A nanobody against bacterial ribosomal protein bS16

The site on bS16, a protein of the small ribosomal subunit, poses a problem of mixed chemistry. Its helices and adjoining loops place valine, isoleucine, proline and glycine close to charged and hydroxyl-bearing side chains. A binder has to cover nonpolar surface without taking water away from polar groups that it cannot then satisfy.

Target sequence: MLVKIRLMRIGSKKNPFYRIVATDSRSPRDGKFLEILGHYDPRKKPHHVEINTDRVKDWISKGAQPTVRVGRLISELN

Starting nanobody (VHH): QVQLVESGGGSVQAGGSLRLSCAASGKTLFFMTMGWFRQAPGKEREGVAALNALFNLTYYADSVKGRFTVSLDNAKNTVYLQMNSLKPEDTALYYCAAGRLNRRRVLRPESYQYWGQGTQVTVSA

All structures and outcomes here are computational predictions, untested by experiment. Residues are numbered sequentially along each chain, not by an antibody scheme. Every mutation is in the nanobody, and each mutant is made from and compared with the incumbent, the best design up to that point.

At the start, F30 and F31 of CDR1 lie against the target helix running through T53 to I60, with F31 also reaching target I74 and N78. L54 and F55 of CDR2 cover target I60, P66, T67, G71 and I74 between them. L101 of CDR3 meets target G71, I74 and S75, and the framework's N74 rests against target K57.

Mutant 1. K27→Y and F30→E in CDR1 accompany L54→M in CDR2 and R103→W in CDR3. F30 lies against target K57 and I60, and L54 against target I60, P66 and I74, while K27 grazes target L77 and N78, and R103 target V68. Predicted binding is much weaker, and the model cannot place the nanobody with confidence. Trading the F30 ring for a charge beside target I60 is a plausible cause, although four simultaneous changes leave the blame uncertain.

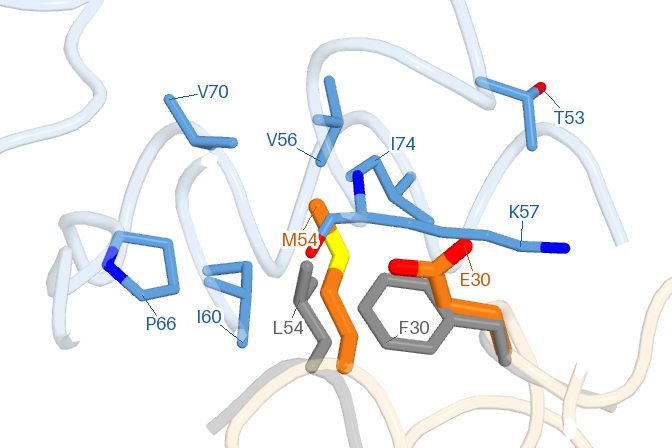
L54→M and F30→E, overlaid on the incumbent's pose near target K57, I60, P66 and I74, with old side chains gray, new ones orange and target residues blue. Only one of the repeated predictions is pictured each time, with dashes for its possible hydrogen bonds; a bond that most other predictions lack is treated as absent in the text.

Mutant 2. M34→V alters a CDR1 residue with no lasting target contact, and L54→F enlarges the side chain lying on target I60, P66 and I74. The mutant is predicted to bind more tightly and becomes the incumbent, carrying both mutations forward. F54 keeps leucine's partners and adds target G71, while the neighbouring F55 gains target V68. Glycine leaves an opening on a helix surface that a flat ring can cover, which probably explains the gain. V34 still makes no steady contact, but an indirect contribution is possible.

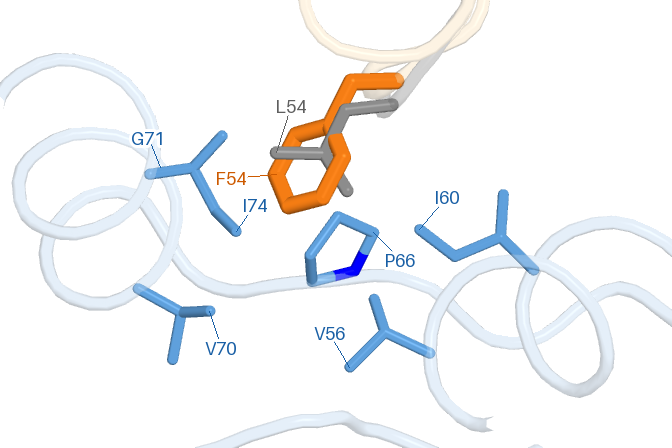
L54→F among target I60, P66, V70, G71 and I74.

Mutant 3. K27→S shortens a side chain that only brushes target N78, and R100→P replaces a CDR3 residue that hydrogen-bonds to the backbone of target S75. Predicted affinity falls sharply, with no reliable pose. Proline has no hydrogen-bond donor and restricts the backbone, so it may distort CDR3 where the loop meets the target.

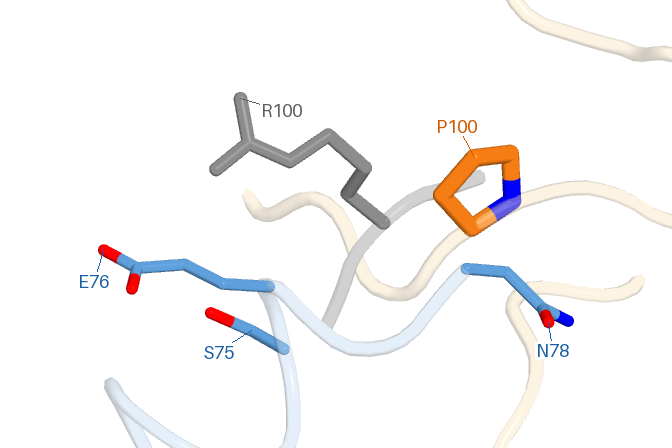
R100→P beside target S75, E76 and N78.

Mutant 4. K27→W, F30→S, F54→W and F55→T change both CDR1 and CDR2. K27 is marginal, but F30 covers target K57 and I60, F54 covers target I60, P66, G71 and I74, and F55 covers target P66, T67, V68 and G71. This is a far poorer predicted binder, and its placement is uncertain. Two rings give way to small polar groups while a third grows, probably dismantling much of the nonpolar fit.

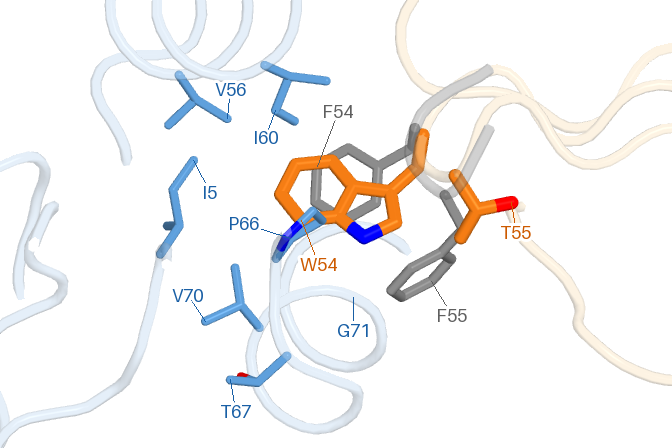
F54→W and F55→T, overlaid on the incumbent's pose near target I60, P66, T67 and G71.

Mutant 5. R100→Y and L101→Q change adjacent CDR3 residues. Both originals hydrogen-bond to target S75, L101 through its backbone, and the leucine also lies against target G71, I74 and S75. The mutant comes out far behind in the prediction, without a dependable binding geometry. Glutamine may be too polar for the surface that leucine covers, though tyrosine could also be at fault.

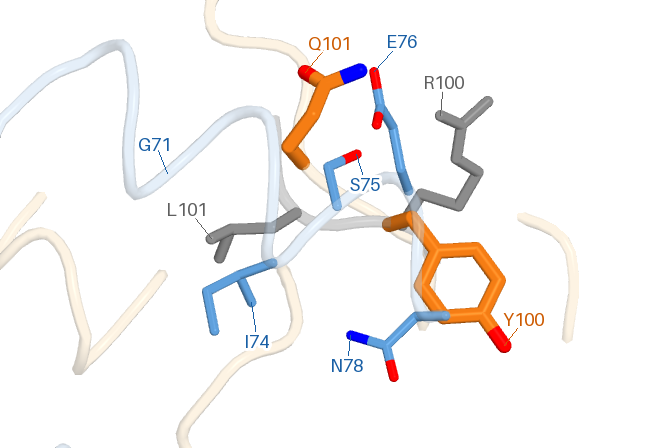
R100→Y and L101→Q, overlaid on the incumbent's pose near target G71, I74, S75 and E76.

Mutant 6. F54→L restores the original leucine against target I60, P66, G71 and I74, and R100→L removes the arginine bonded to the backbone of target S75. Predicted binding is much weaker, though the model still finds a pose. L54 and L101 both lose target I74, and L100 merely skims target S75 and E76. CDR1 rearranges its contacts with target N78: F31 exchanges its backbone hydrogen bond for simple contact, while K27 and T28 form new hydrogen bonds. These apparently cannot make up for poorer coverage of target I74 and the lost arginine bond.

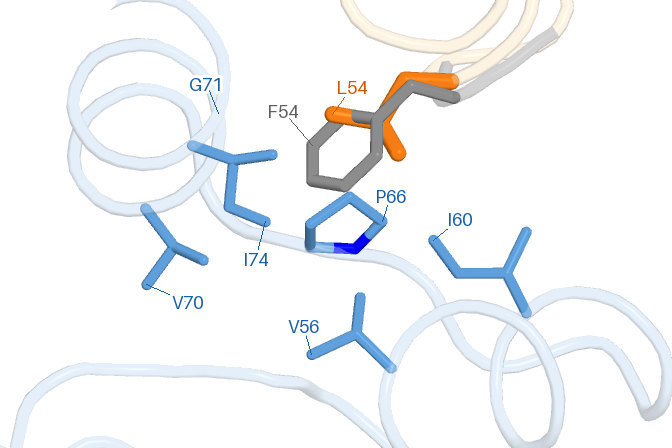
F54→L among target I60, P66, G71 and I74.

Mutant 7. F31→Y adds a hydroxyl to the ring that contacts target T53, V56, K57 and I74, at a residue whose backbone bonds to target N78. A53→Y enlarges a CDR2 residue just within reach of target I60. The mutant is predicted to bind far more weakly, and no convincing pose emerges. The hydroxyl may be buried without a partner, or position 53 may lack room for a ring.

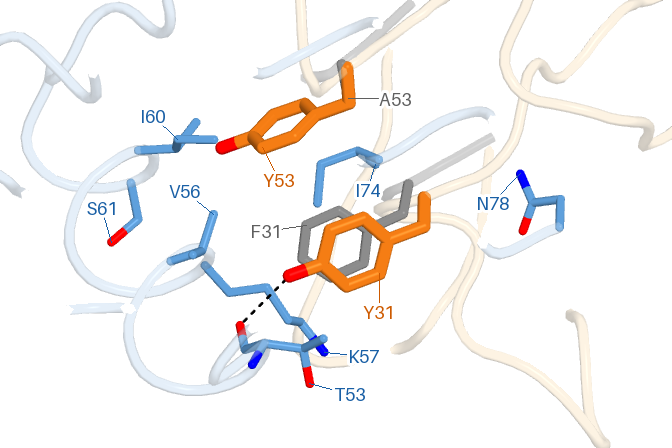
F31→Y and A53→Y near target T53, V56, K57, I60 and I74.

Mutant 8. A53→G, F54→Y and F55→V remodel the stretch of CDR2 that spans target I60, P66 to V68, G71 and I74. R100→K shortens the hydrogen-bond donor to target S75. Predicted affinity drops steeply and the docking becomes unreliable. A hydroxyl at 54 and a smaller side chain at 55 could each spoil the nonpolar fit, but their effects cannot be separated from the others.

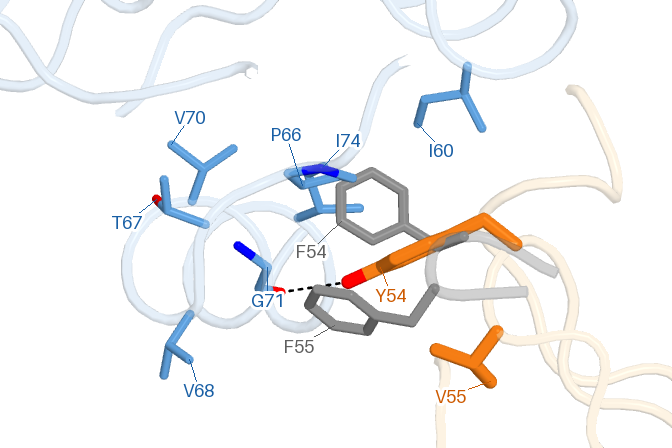
F54→Y and F55→V near target I60, P66, T67, V68 and G71.

Mutant 9. F31→Y and F54→L alter the two rings that share target I74, the first also touching target V56 and the second target I60 and P66. The result is a much poorer predicted binder with no trustworthy pose. Leucine at 54 supports a pose in both the starting design and mutant 6, so suspicion falls on the tyrosine hydroxyl, perhaps compounded by the smaller side chain at 54.

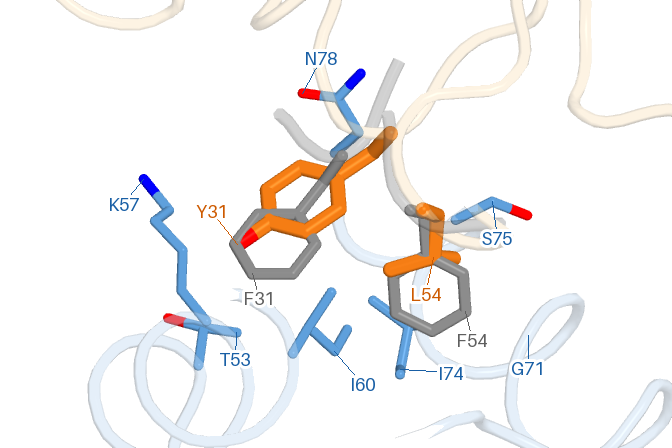
F31→Y and F54→L near target T53, K57, I60 and I74.

Mutant 10. F55→L replaces the ring over target P66, T67, V68 and G71, and R100→K replaces the arginine bonded to target S75. Although both mutations are conservative, the mutant falls far behind in the prediction and cannot be placed reliably. Leucine may not match the ring's broad, flat coverage, and lysine may not reproduce arginine's bonding geometry.

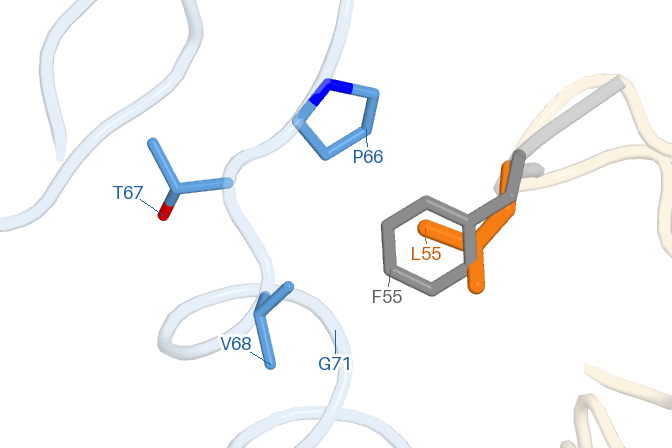
F55→L beside target P66, T67, V68 and G71.

Mutant 11. T28→D puts an acid where threonine grazes target K57. In CDR3, R100→S and L101→V shrink the two residues bonded to target S75, the leucine also covering target G71 and I74, and N102→D changes a residue with no steady contact. Predicted affinity rises, and all four mutations pass into the new incumbent. D28 forms a salt bridge with target K57, which also gains a hydrogen bond and close contact from the nanobody's N74. S100 loses arginine's hydrogen bond, V101 retains only target G71 and its backbone bond to target S75, and D102 stays clear of the target. Since CDR3 gives up contacts, the pairing around the lysine is the likeliest source of the gain, though it is not tested alone.

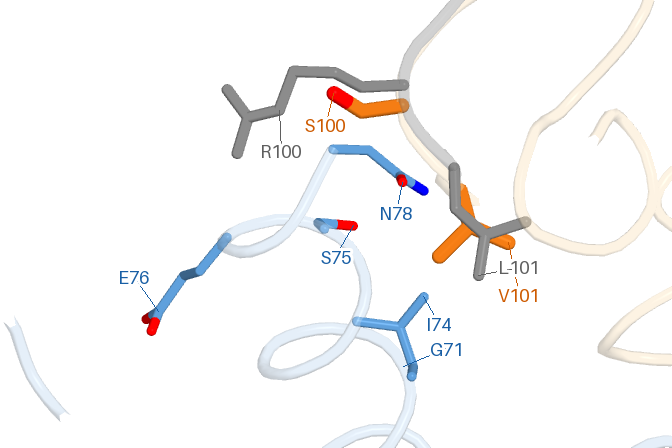
L101→V and R100→S near target G71, I74, S75 and E76.

Mutant 12. M32→F, A53→K and R103→H change residues in light contact with target N78, I60 and V68, respectively. F54→E replaces the ring that now contacts target I60, P66, V70, G71 and I74. Predicted binding is far weaker, and the pose is left unresolved. The probable main cause is a carboxylate in that nonpolar hollow, where it would shed water without finding a countercharge.

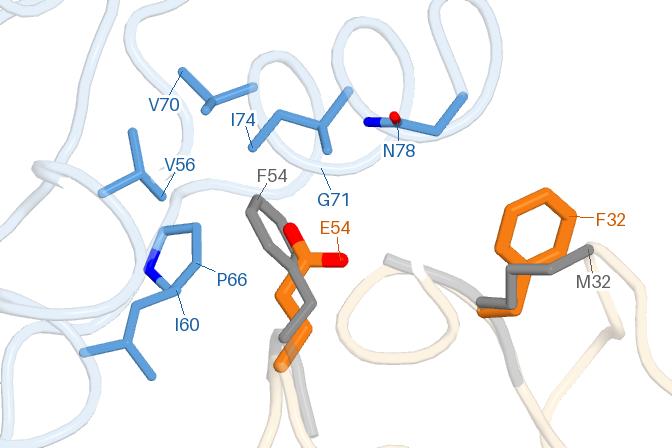
F54→E and M32→F near target I60, P66, V70, I74 and N78.

Mutant 13. D28→G removes the salt bridge to target K57, F31→W and F54→Y enlarge the two rings around target I74, and V101→I extends the side chain on target G71. The mutant is predicted to bind much more weakly, with no well-defined pose. The starting design docks without the salt bridge, so crowding or misplaced polarity at the two rings seems the better explanation for so large a loss.

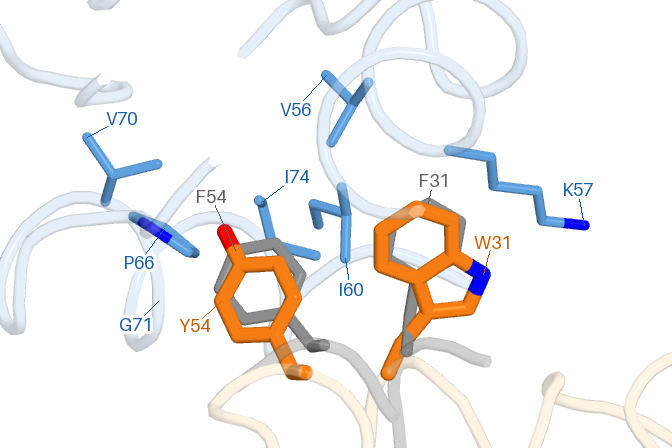
F31→W and F54→Y near target V56, K57, I60, P66 and I74.

Mutant 14. T33→P changes a CDR1 residue with no stable target contact. S100→R and V101→L restore the original residues where serine skims target S75 and valine meets target G71, and R103→Q alters a faint contact with target V68. Predicted affinity is essentially unchanged, so the incumbent stays. L101 regains target I74, but F55 loses target G71 and R100 only grazes target S75. Neither P33 nor Q103 makes steady contact. Small gains and losses may cancel, and either aliphatic residue appears acceptable at 101.

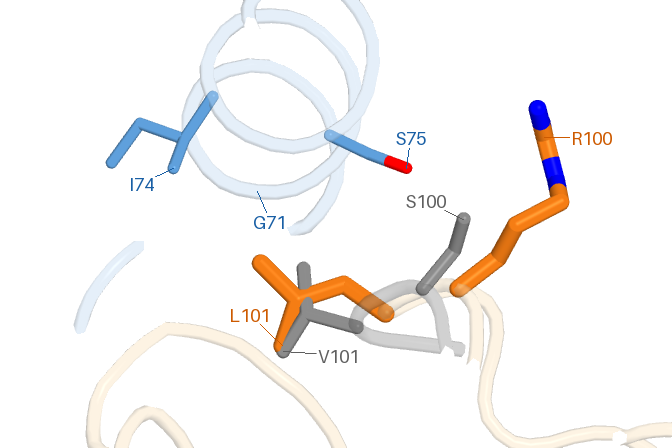
V101→L and S100→R beside target G71, I74 and S75.

Mutant 15. D28→R reverses the charge paired with target K57, and F54→W enlarges the ring between target I60, P66 and I74. A53→T and S100→N alter light contacts with target I60 and S75. The mutant comes out well behind in the prediction, a large loss that leaves its orientation in doubt. Arginine would be expected to repel the lysine, and tryptophan may be too big for the hollow.

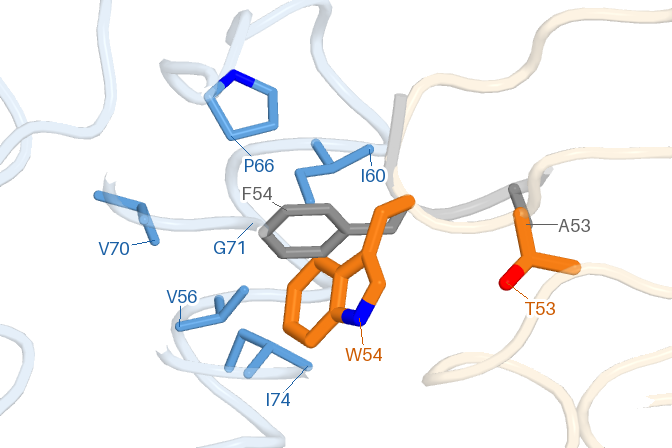
F54→W and A53→T, overlaid on the incumbent's pose near target V56, I60, P66 and I74.

Mutant 16. N52→K changes a CDR2 residue with no persistent target contact, and S100→R lengthens the side chain that brushes target S75. Predicted binding is stronger, and both mutations are kept. R100 now lies firmly against target S75, and D102 joins it there, adding a backbone hydrogen bond. F55 lets go of target T67, and K52 stays out of steady contact. A closer fit of CDR3 around the serine may account for the gain. However, mutant 14 also has R100 and shows no predicted gain, so arginine alone cannot be credited, and the contacts do not reveal any role for K52.

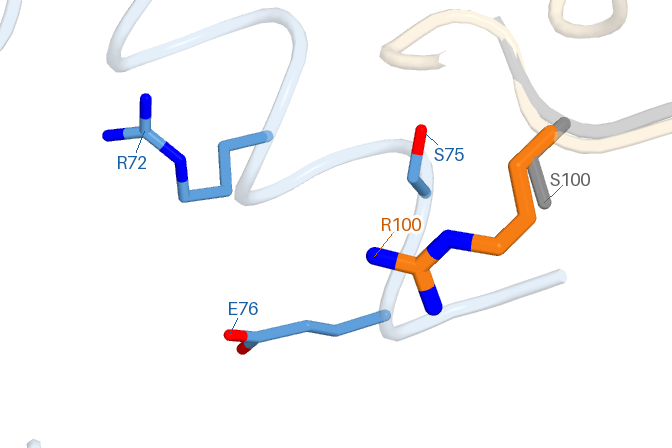
S100→R beside target R72, S75 and E76.

Mutant 16 is the best design overall, with a confidently modelled interface and much stronger predicted binding than the start. It differs from the start by T28→D, M34→V, N52→K, L54→F, L101→V and N102→D.

Final nanobody: QVQLVESGGGSVQAGGSLRLSCAASGKDLFFMTVGWFRQAPGKEREGVAALKAFFNLTYYADSVKGRFTVSLDNAKNTVYLQMNSLKPEDTALYYCAAGRVDRRRVLRPESYQYWGQGTQVTVSA

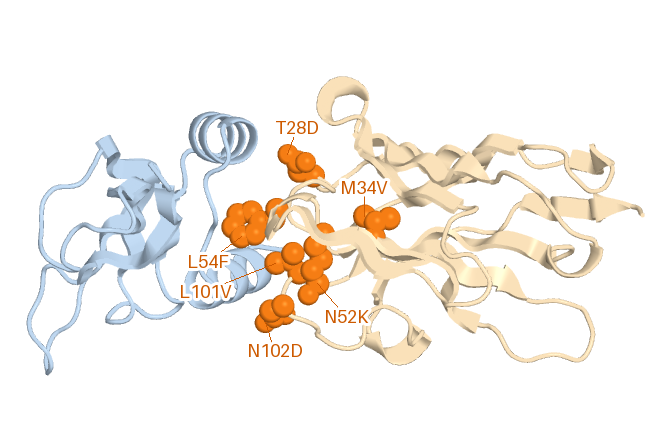
The final complex, with the target pale blue, the nanobody pale orange and the side chains that differ from the start as orange spheres.

The predictions favor a binder that covers the target's nonpolar patch of V56, I60, P66, V68, V70, G71 and I74 with flat, nonpolar rings. Here these are the phenylalanines at nanobody positions 30, 31, 54 and 55, with F54 in the central hollow. At one edge, they favor an acid at 28 and the framework's N74 facing target K57. At the other, they favor valine or leucine at 101 over target G71, with V101 and D102 hydrogen-bonding to target S75 and R100 lying against it. Serine is also tolerated at 100.

The predictions argue against shrinking the four rings, putting charge in their place, or exchanging those at 31 and 54 for tyrosine or tryptophan. Bulk at 53, a positive charge at 28, proline at 100 and a polar side chain at 101 also appear only in much poorer predicted binders. Because every mutant carries several mutations, these warnings are inferences from combinations rather than verdicts on single residues.